# Minibinder variants against a Paracoccaceae protein-tyrosine-phosphatase

The target is a protein-tyrosine-phosphatase from Paracoccaceae.

Target sequence: MRILFLCLGNICRSPAAEGVFRKLAAEAGLAVKADSAGTGDWHAGEPPYGPMQAAARARGYDLAALRARQIRAADFAEFELILAMDSQNLRDARRIAPKGARAELRLFLQNEKGSQDVPDPYYTRDFDGCLDLIEAGARRLIAELQLLQ

Starting binder sequence: QSEENLSPEEREKRKKARKDIFKVVKKLEEENGIDPDELVDVHEGAYYAMYLFKQLDLDYSPDEARDIVKEAYAENGGKPLTVKQVAEFVRKKI

Backbone model:
């Protein structure tokens, strides 16, 4: 299974989700592939935002090798699951999704209790709160994937 | 987007958004510590434009946000704008 995490700039939320999910999925013994992208192209080729890297590293997540890129129409064929960090990201992804695309596109923090955005720490400056939500969402995703076995 | 092509609902959303946009900037300052007089480049301005669109429930794309802010910079002689000036230009464009 291939999973794409999606936010606006691909420098804070989605690279953190990729790094957190990769580590936790490997610890759970899941054979899944993860990537991340942004709905904007503004930071293409850039590493994750320094404060996000620092907060993630303090929790044992190394994001340093990740590089930003823009989501493209081909991603809807290459990934089975595309997880948007917020409702704006979701709307932007739906705008570019090819008709009949097979990828499941939903909010990252969507569950039976409802749905929730991951606030963009670029504006909130709350990188630790962002990582709390990302870790919780990644653990729920791993539990969901384990049940599909 | 031209007003002639908008539904009555979308026109009313834009009218409300134009009325409320500086309340959003004030909230961003008060709650998140953002300085509305901070100078921003085109990409930083596009980030703030996208935030404004999200808070005002307006359906603009990242490419549209960048293009709006690039236009604002061109009208300002290619010089950086403040967060507040980006919001003022966004208000005029919506």
């Amino acid at each position: 299974m291939r999973i794409l995490f999606l936010c606006l700039g691909n420098i804070c939320r989605s690279p953190a989700a990729e790094g957190v999910f990769r580590k936790l999925a490997a610890e759970a013994g899941l054979a899944v592939k993860a990537d991340s992208a942004g709905t904007g192209d503004w930071h293409a080729g850039e590493p994750p935002y320094g404060p996000m890297q620092a907060a993630a590293r303090a929790r044992g997540y190394d994001l340093a090798a990740l590089r930003a890129r823009q989501i493209r129409a081909a991603d809807f064929a290459e990934f089975e699951l595309i997880l948007a960090m917020d409702s704006q990201n979701l709307r932007d992804a739906r705008r570019i999704a090819p008709k009949g695309a097979r990828a499941e596109l939903r909010l990252f923090l969507q569950n039976e209790k409802g749905s929730q955005d991951v606030p963009d720490p670029y504006y909130t400056r709350d990188f630790d709160g962002c990582l709390d939500l990302i870790e919780a969402g990644a653990r729920r995703l791993i539990a969901e994937l384990q049940l599909l076995q | 987007q031209s007003e002639e092509n908008l539904s009555p609902e979308e026109r009313e959303k834009r009218k409300k958004a134009r009325k409320d946009i500086f309340k959003v900037v004030k909230k961003l300052e008060e709650e998140n510590g953002i300085d509305p007089d901070e100078l921003v480049d085109v990409h930083e301005g596009a980030y703030y434009a996208m935030y404004l669109f999200k808070q005002l429930d307006l359906d603009y794309s990242p490419d549209e946000a960048r293009d709006i802010v690039k236009e604002a910079y061109a009208e300002n002689g290619g010089k950086p704008l403040t967060v507040k000036q980006v919001a003022e230009f966004v208000r005029k464009k919506i």

Every structure and binding verdict here is a prediction drawn from modeling, not a measurement.

## 1. Positions 44, 47 and 62

What happens with leucine in place of Glu44, valine in place of Tyr47 and leucine in place of Pro62? On binder helix 2, Glu44 grazes target Tyr122, while Tyr47 lies against target Leu8, Trp42, His43, Tyr122 and Tyr123. Pro62, on helix 3, meets target Leu8, Thr39, Trp42 and Asp92.

Result: This variant is predicted to bind far worse, and the starting design remains the current lead. No reliable pose emerges. Valine probably cannot fill the tyrosine's space, though any of the mutations could contribute.

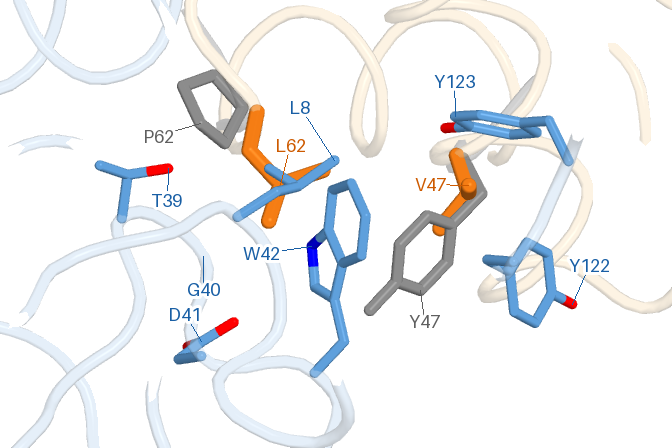
Valine in place of Tyr47 and leucine in place of Pro62, overlaid on the earlier pose near target Leu8, Trp42 and Tyr123, with old side chains gray, new ones orange and target residues blue. Dashes in these pictures mark polar contacts in a single prediction; the text counts only contacts that most of the models share.

## 2. Positions 32, 47 and 62

How does the binder fare with serine in place of Asn32, phenylalanine in place of Tyr47 and tyrosine in place of Pro62? Asn32, on helix 1, touches target Tyr123 and Thr124. The other two both contact target Leu8 and Trp42.

Result: Predicted binding is greatly reduced, and the binder's placement is uncertain. Losing the Tyr47 hydroxyl or crowding the proline's site could be responsible, but the effects cannot be separated.

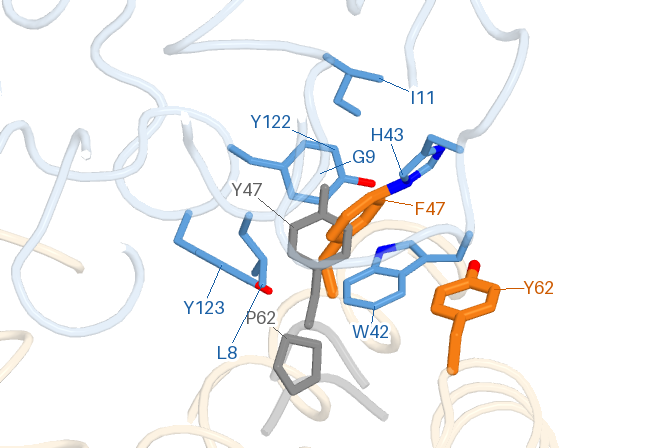
Phenylalanine in place of Tyr47 and tyrosine in place of Pro62, with target Leu8, Trp42 and Tyr123.

## 3. Position 50

What does serine in place of Met50 do? This helix 2 methionine rests against target Leu8 and Gln88, with a backbone hydrogen bond to the latter.

Result: The variant is predicted to bind worse and has no dependable pose. The starting interface may need the packing that the longer side chain supplies.

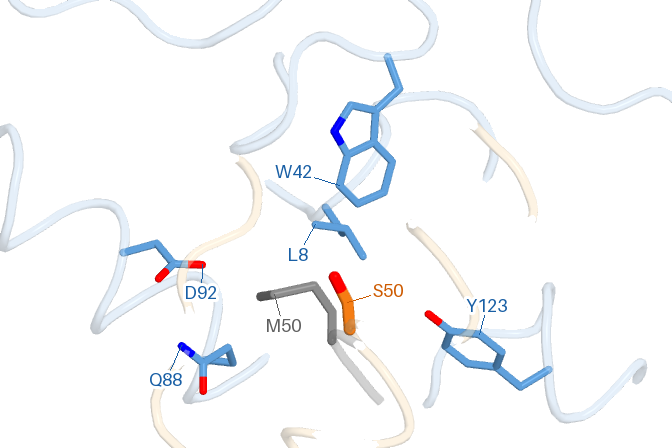
Serine in place of Met50, with target Leu8, Trp42 and Gln88.

## 4. Position 28

What follows from isoleucine in place of Leu28? This helix 1 leucine only brushes target Tyr123.

Result: Predicted binding is greatly improved, and this variant becomes the current lead. Ile28 makes no lasting target contact, but binder Ile34 now meets target Tyr123, and binder Glu44 and Tyr47 hydrogen-bond to target Tyr122 and Asp120, respectively. Binder Asn32 leaves target Thr124, Pro62 leaves target Leu8, and Tyr47 loses a backbone hydrogen bond to target Tyr123. The benefit seems indirect, perhaps through a shift in helix packing.

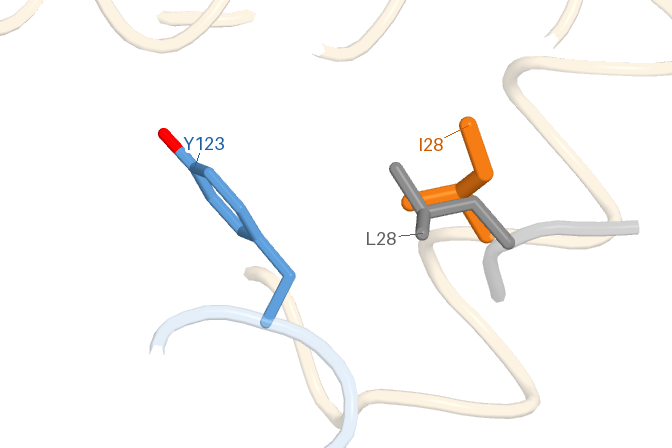
Isoleucine in place of Leu28, with target Tyr123.

## 5. Position 51

How does leucine in place of Tyr51 compare? The tyrosine, on helix 2, lies against target Tyr123.

Result: This variant is predicted to bind much worse than the current lead. It cannot be placed with confidence. Leucine is hydrophobic but lacks the broad, flat ring that probably suits the target's tyrosine.

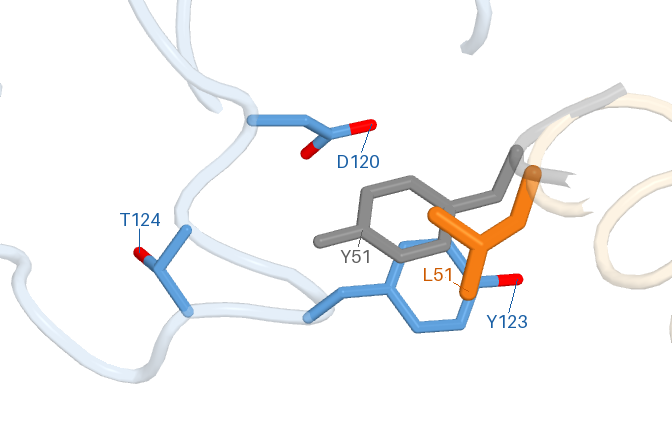
Leucine in place of Tyr51, with target Asp120, Tyr123 and Thr124.

## 6. Position 66

What is the effect of serine in place of Arg66? The arginine, on helix 3, forms a salt bridge with target Asp41.

Result: Predicted binding is improved, so Ser66 joins Ile28 in the current lead. The serine hydrogen-bonds to target Trp42. A short polar group may fit here at less cost than a long, flexible arginine held in a salt bridge.

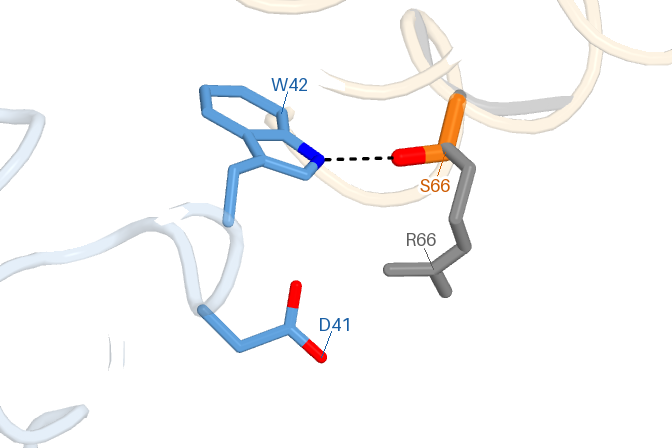
Serine in place of Arg66, with target Asp41 and Trp42.

## 7. Position 50

What does serine in place of Met50 do in this background? The methionine now touches target Leu8, Trp42 and Gln88, with a backbone hydrogen bond to Gln88.

Result: Predicted binding is essentially unchanged, and the current lead keeps methionine. Ser50 retains that bond and still touches target Leu8 and Trp42, although binder Asn32 loses a hydrogen bond to the backbone of target Tyr123. The contrast with variant 3 suggests that the intervening mutations make methionine's bulk less necessary.

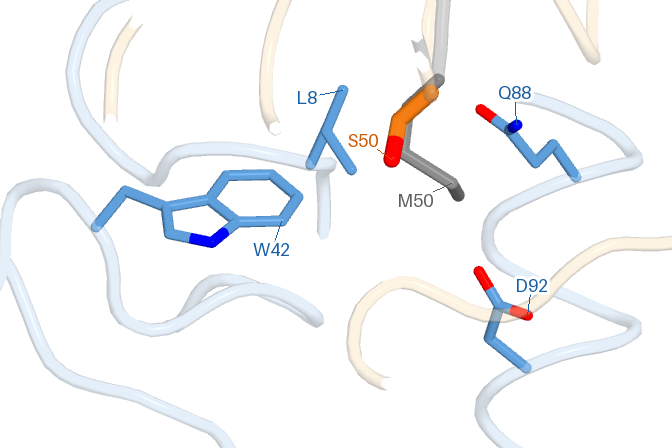
Serine in place of Met50, with target Leu8, Trp42, Gln88 and Asp92.

## 8. Position 22

What comes of lysine in place of Phe22? This helix 1 residue has no persistent contact with the target.

Result: The variant is predicted to bind about as well, and is not carried forward. Lysine also stays clear of the target, which probably explains why such different chemistry matters so little.

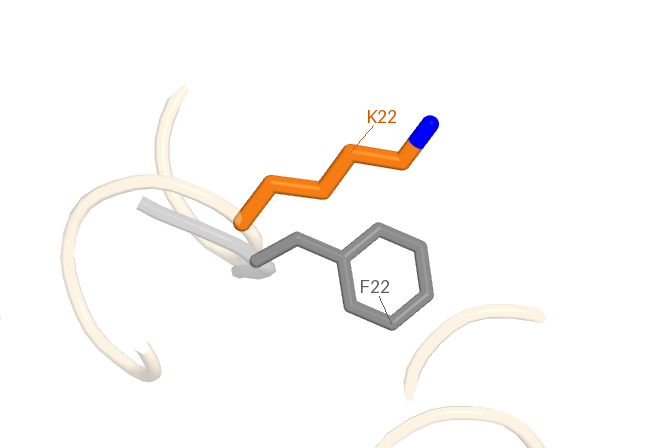
Lysine in place of Phe22, with no target residue near enough to show.

## 9. Positions 48, 50 and 59

What happens with phenylalanine in place of Tyr48, valine in place of Met50 and lysine in place of Asp59? On helix 2, Tyr48 touches target Tyr123 and makes a backbone hydrogen bond to it, while Met50 meets target Leu8, Trp42 and Gln88. Asp59, in a loop, forms salt bridges with target Arg91 and Arg95, near the like-charged Asp92.

Result: Predicted binding is sharply reduced. Phe48 keeps its packing without the hydrogen bond, and Val50 loses target Gln88. Lys59 touches target Arg91 and makes a backbone hydrogen bond to Arg95, but the salt bridges are gone. Charge reversal beside the arginines is a plausible cause, though it is not tested alone.

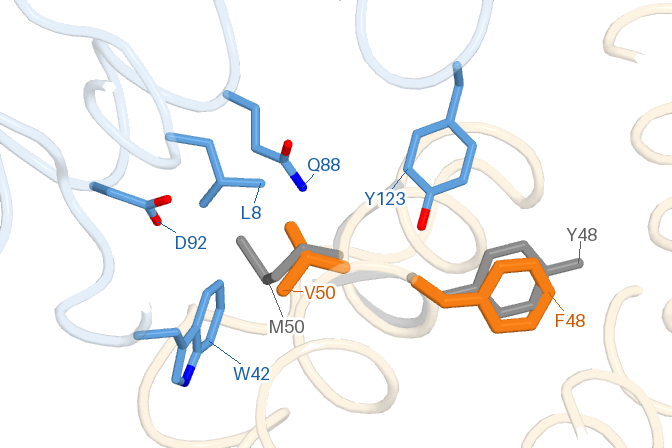
Valine in place of Met50 and phenylalanine in place of Tyr48, with target Leu8, Trp42, Gln88 and Tyr123.

## 10. Positions 50, 59 and 62

How does the binder respond to phenylalanine in place of Met50, arginine in place of Asp59 and leucine in place of Pro62? Met50 contacts target Leu8, Trp42 and Gln88, and Asp59 pairs with target Arg91 and Arg95. Pro62 sits against target Thr39, Gly40, Trp42 and Asp92.

Result: The variant is predicted to bind far worse, with no trustworthy pose. Added bulk and a positive charge facing the target's arginines may both count against it.

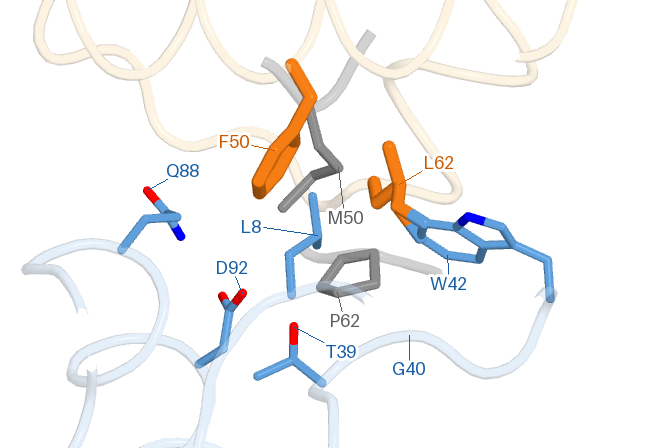
Leucine in place of Pro62 and phenylalanine in place of Met50, with target Leu8, Thr39, Trp42 and Gln88.

## 11. Position 54

What follows from serine in place of Lys54? This helix 2 lysine touches target Asp86 and Gln88 and forms a salt bridge with target Asp117.

Result: Predicted binding stays about the same, and the current lead keeps lysine. Ser54 touches only target Gln88, and binder Asn32 loses its hydrogen bond to the backbone of target Tyr123. The salt bridge apparently adds little, perhaps because water competes for both charges.

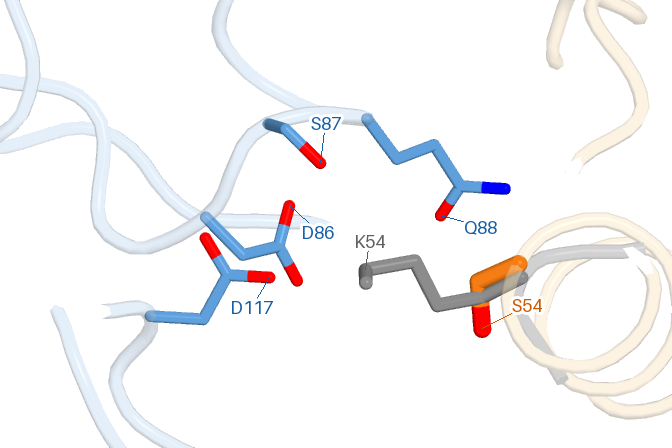
Serine in place of Lys54, with target Asp86, Gln88 and Asp117.

## 12. Positions 47, 50 and 66

What do arginine in place of Tyr47, serine in place of Met50 and glutamine in place of Ser66 do together? Tyr47 hydrogen-bonds to target Asp120 amid target Leu8, Trp42, His43, Tyr122 and Tyr123. Met50 meets target Leu8, Trp42 and Gln88, and Ser66 hydrogen-bonds to target Trp42.

Result: Predicted binding is greatly reduced, and no convincing pose is found. Since Ser50 alone is tolerated in this background, suspicion falls on the other mutations, especially a charged arginine in a largely aromatic site.

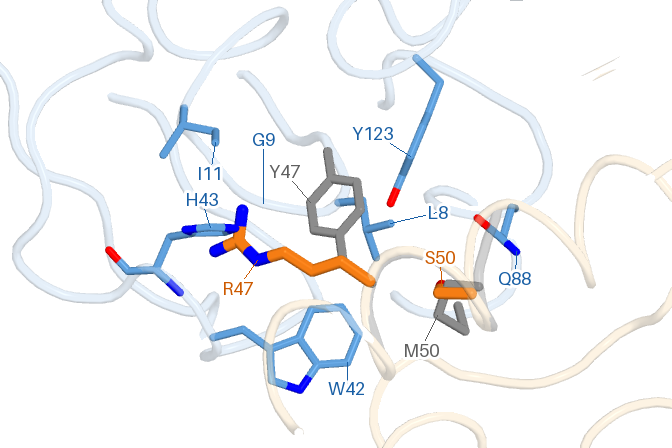
Arginine in place of Tyr47 and serine in place of Met50, overlaid on the earlier pose near target Leu8, Trp42, Gln88 and Tyr123.

## 13. Positions 43, 48 and 51

What is the effect of asparagine in place of His43, phenylalanine in place of Tyr48 and arginine in place of Tyr51? The binder's His43, on helix 2, touches target Trp42 and hydrogen-bonds to its backbone. Both tyrosines contact target Tyr123, with Tyr48 adding a backbone hydrogen bond.

Result: This variant is predicted to bind worse. The new residues keep those packing partners, but both hydrogen bonds disappear. Binder Ser61 gains contact with target Arg95, while binder Asn32, Tyr47 and Lys54 lose interactions with target Tyr123, Asp120 and Asp86, respectively. The cost may reflect several small losses combined.

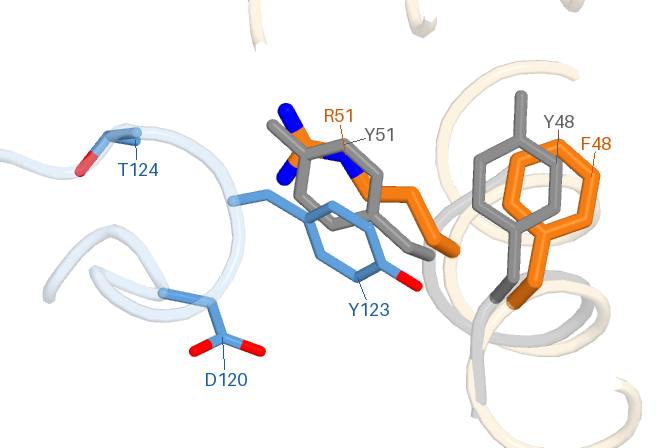
Arginine in place of Tyr51 and phenylalanine in place of Tyr48, with target Asp120, Tyr123 and Thr124.

## 14. Position 53

How does arginine in place of Phe53 fare? The phenylalanine, on helix 2, makes only glancing contact with target Gln88.

Result: The variant is predicted to bind much worse. Arg53 gains a hydrogen bond to target Gln88 and a salt bridge with target Asp92, but sits near the positive Arg91 and Arg95. Binder Leu58 and Asp59 add backbone hydrogen bonds to those target arginines, while Met50 loses target Gln88 and Glu44 loses its hydrogen bond to target Tyr122. Repulsion and disturbed contacts probably outweigh the new bonds.

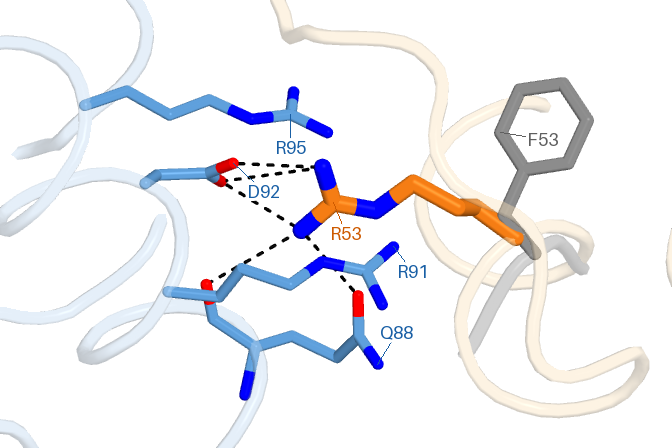
Arginine in place of Phe53, with target Gln88, Arg91, Asp92 and Arg95.

## 15. Positions 28, 50 and 83

What happens with leucine in place of Ile28, serine in place of Met50 and arginine in place of Val83? Neither Ile28 nor Val83, on helix 4, contacts the target consistently. Met50 touches target Leu8, Trp42 and Gln88.

Result: This variant is predicted to bind better and becomes the current lead. Leu28 and Arg83 skim target Tyr123, and Ser50 keeps target Leu8 and Trp42 but loses Gln88. Binder Asn32 leaves target Tyr123 to hydrogen-bond with the backbone of target Thr124, Ile34 reaches target Arg125, and Glu44 gains a hydrogen bond to target Tyr123. A better fit along this target loop may explain the gain, though no single mutation can take credit. Isoleucine at 28 is evidently dispensable in this combination.

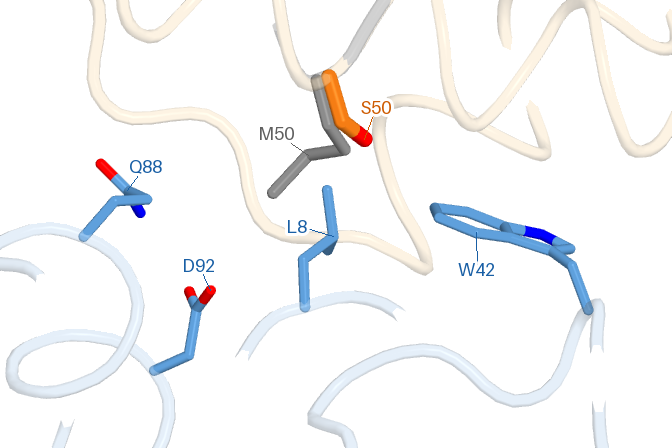
Serine in place of Met50, with target Leu8, Trp42 and Gln88.

## 16. Positions 51, 59 and 83

What comes of serine in place of Tyr51, asparagine in place of Asp59 and histidine in place of Arg83? Tyr51 rests against target Asp120 and Tyr123, and Arg83 lightly touches the latter. Asp59 hydrogen-bonds to target Gln88 and pairs with target Arg91 and Arg95.

Result: Predicted binding is greatly reduced, so the current lead stands. The pose is too uncertain to interpret, but removing both an aromatic ring and a complementary charge is a likely explanation.

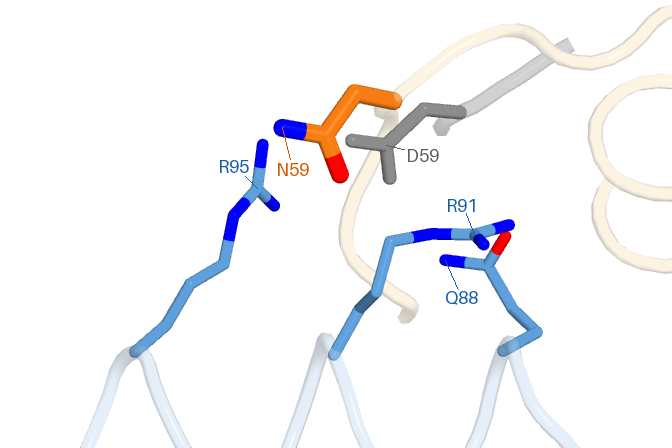
Asparagine in place of Asp59, with target Gln88, Arg91 and Arg95.

## The best design and what the predictions favor

Variant 15 ranks highest and is predicted to bind far better than the start, with a confidently modeled interface. It carries serine in place of Met50, serine in place of Arg66 and arginine in place of Val83, with position 28 back to leucine.

Final binder sequence: QSEENLSPEEREKRKKARKDIFKVVKKLEEENGIDPDELVDVHEGAYYASYLFKQLDLDYSPDEASDIVKEAYAENGGKPLTRKQVAEFVRKKI

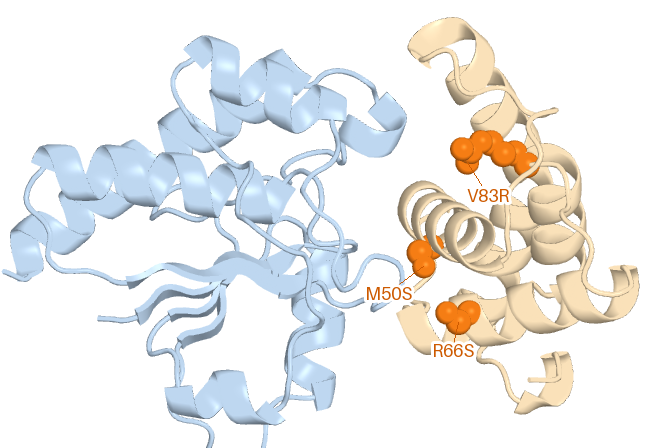
The final complex, with the target pale blue, the binder pale orange and side chains that differ from the start as orange spheres.

The predictions favor an aromatic face on binder helix 2. Tyr47 spans target Leu8, Trp42, Tyr122 and Tyr123 and hydrogen-bonds to target Asp120, while Tyr48 and Tyr51 engage target Tyr123. Binder Asn32, Ile34 and Glu44 add hydrogen bonds and packing along the target's Tyr122 to Arg125 stretch. Elsewhere, the models favor acidic Asp59 opposite target Arg91 and Arg95, and compact Pro62 and small, polar Ser66 beside target Trp42. Single mutations support the preferences at 51 and 66, whereas those at 47, 48, 59 and 62 rest on combined changes.

Binder position 22 tolerates lysine and 54 tolerates serine, while the choices at 28 and 50 depend on the surrounding sequence. The predictions argue against removing the rings at 47 and 51, adding bulk at 62, or placing positive charge at 53 or 59 beside the target's arginines.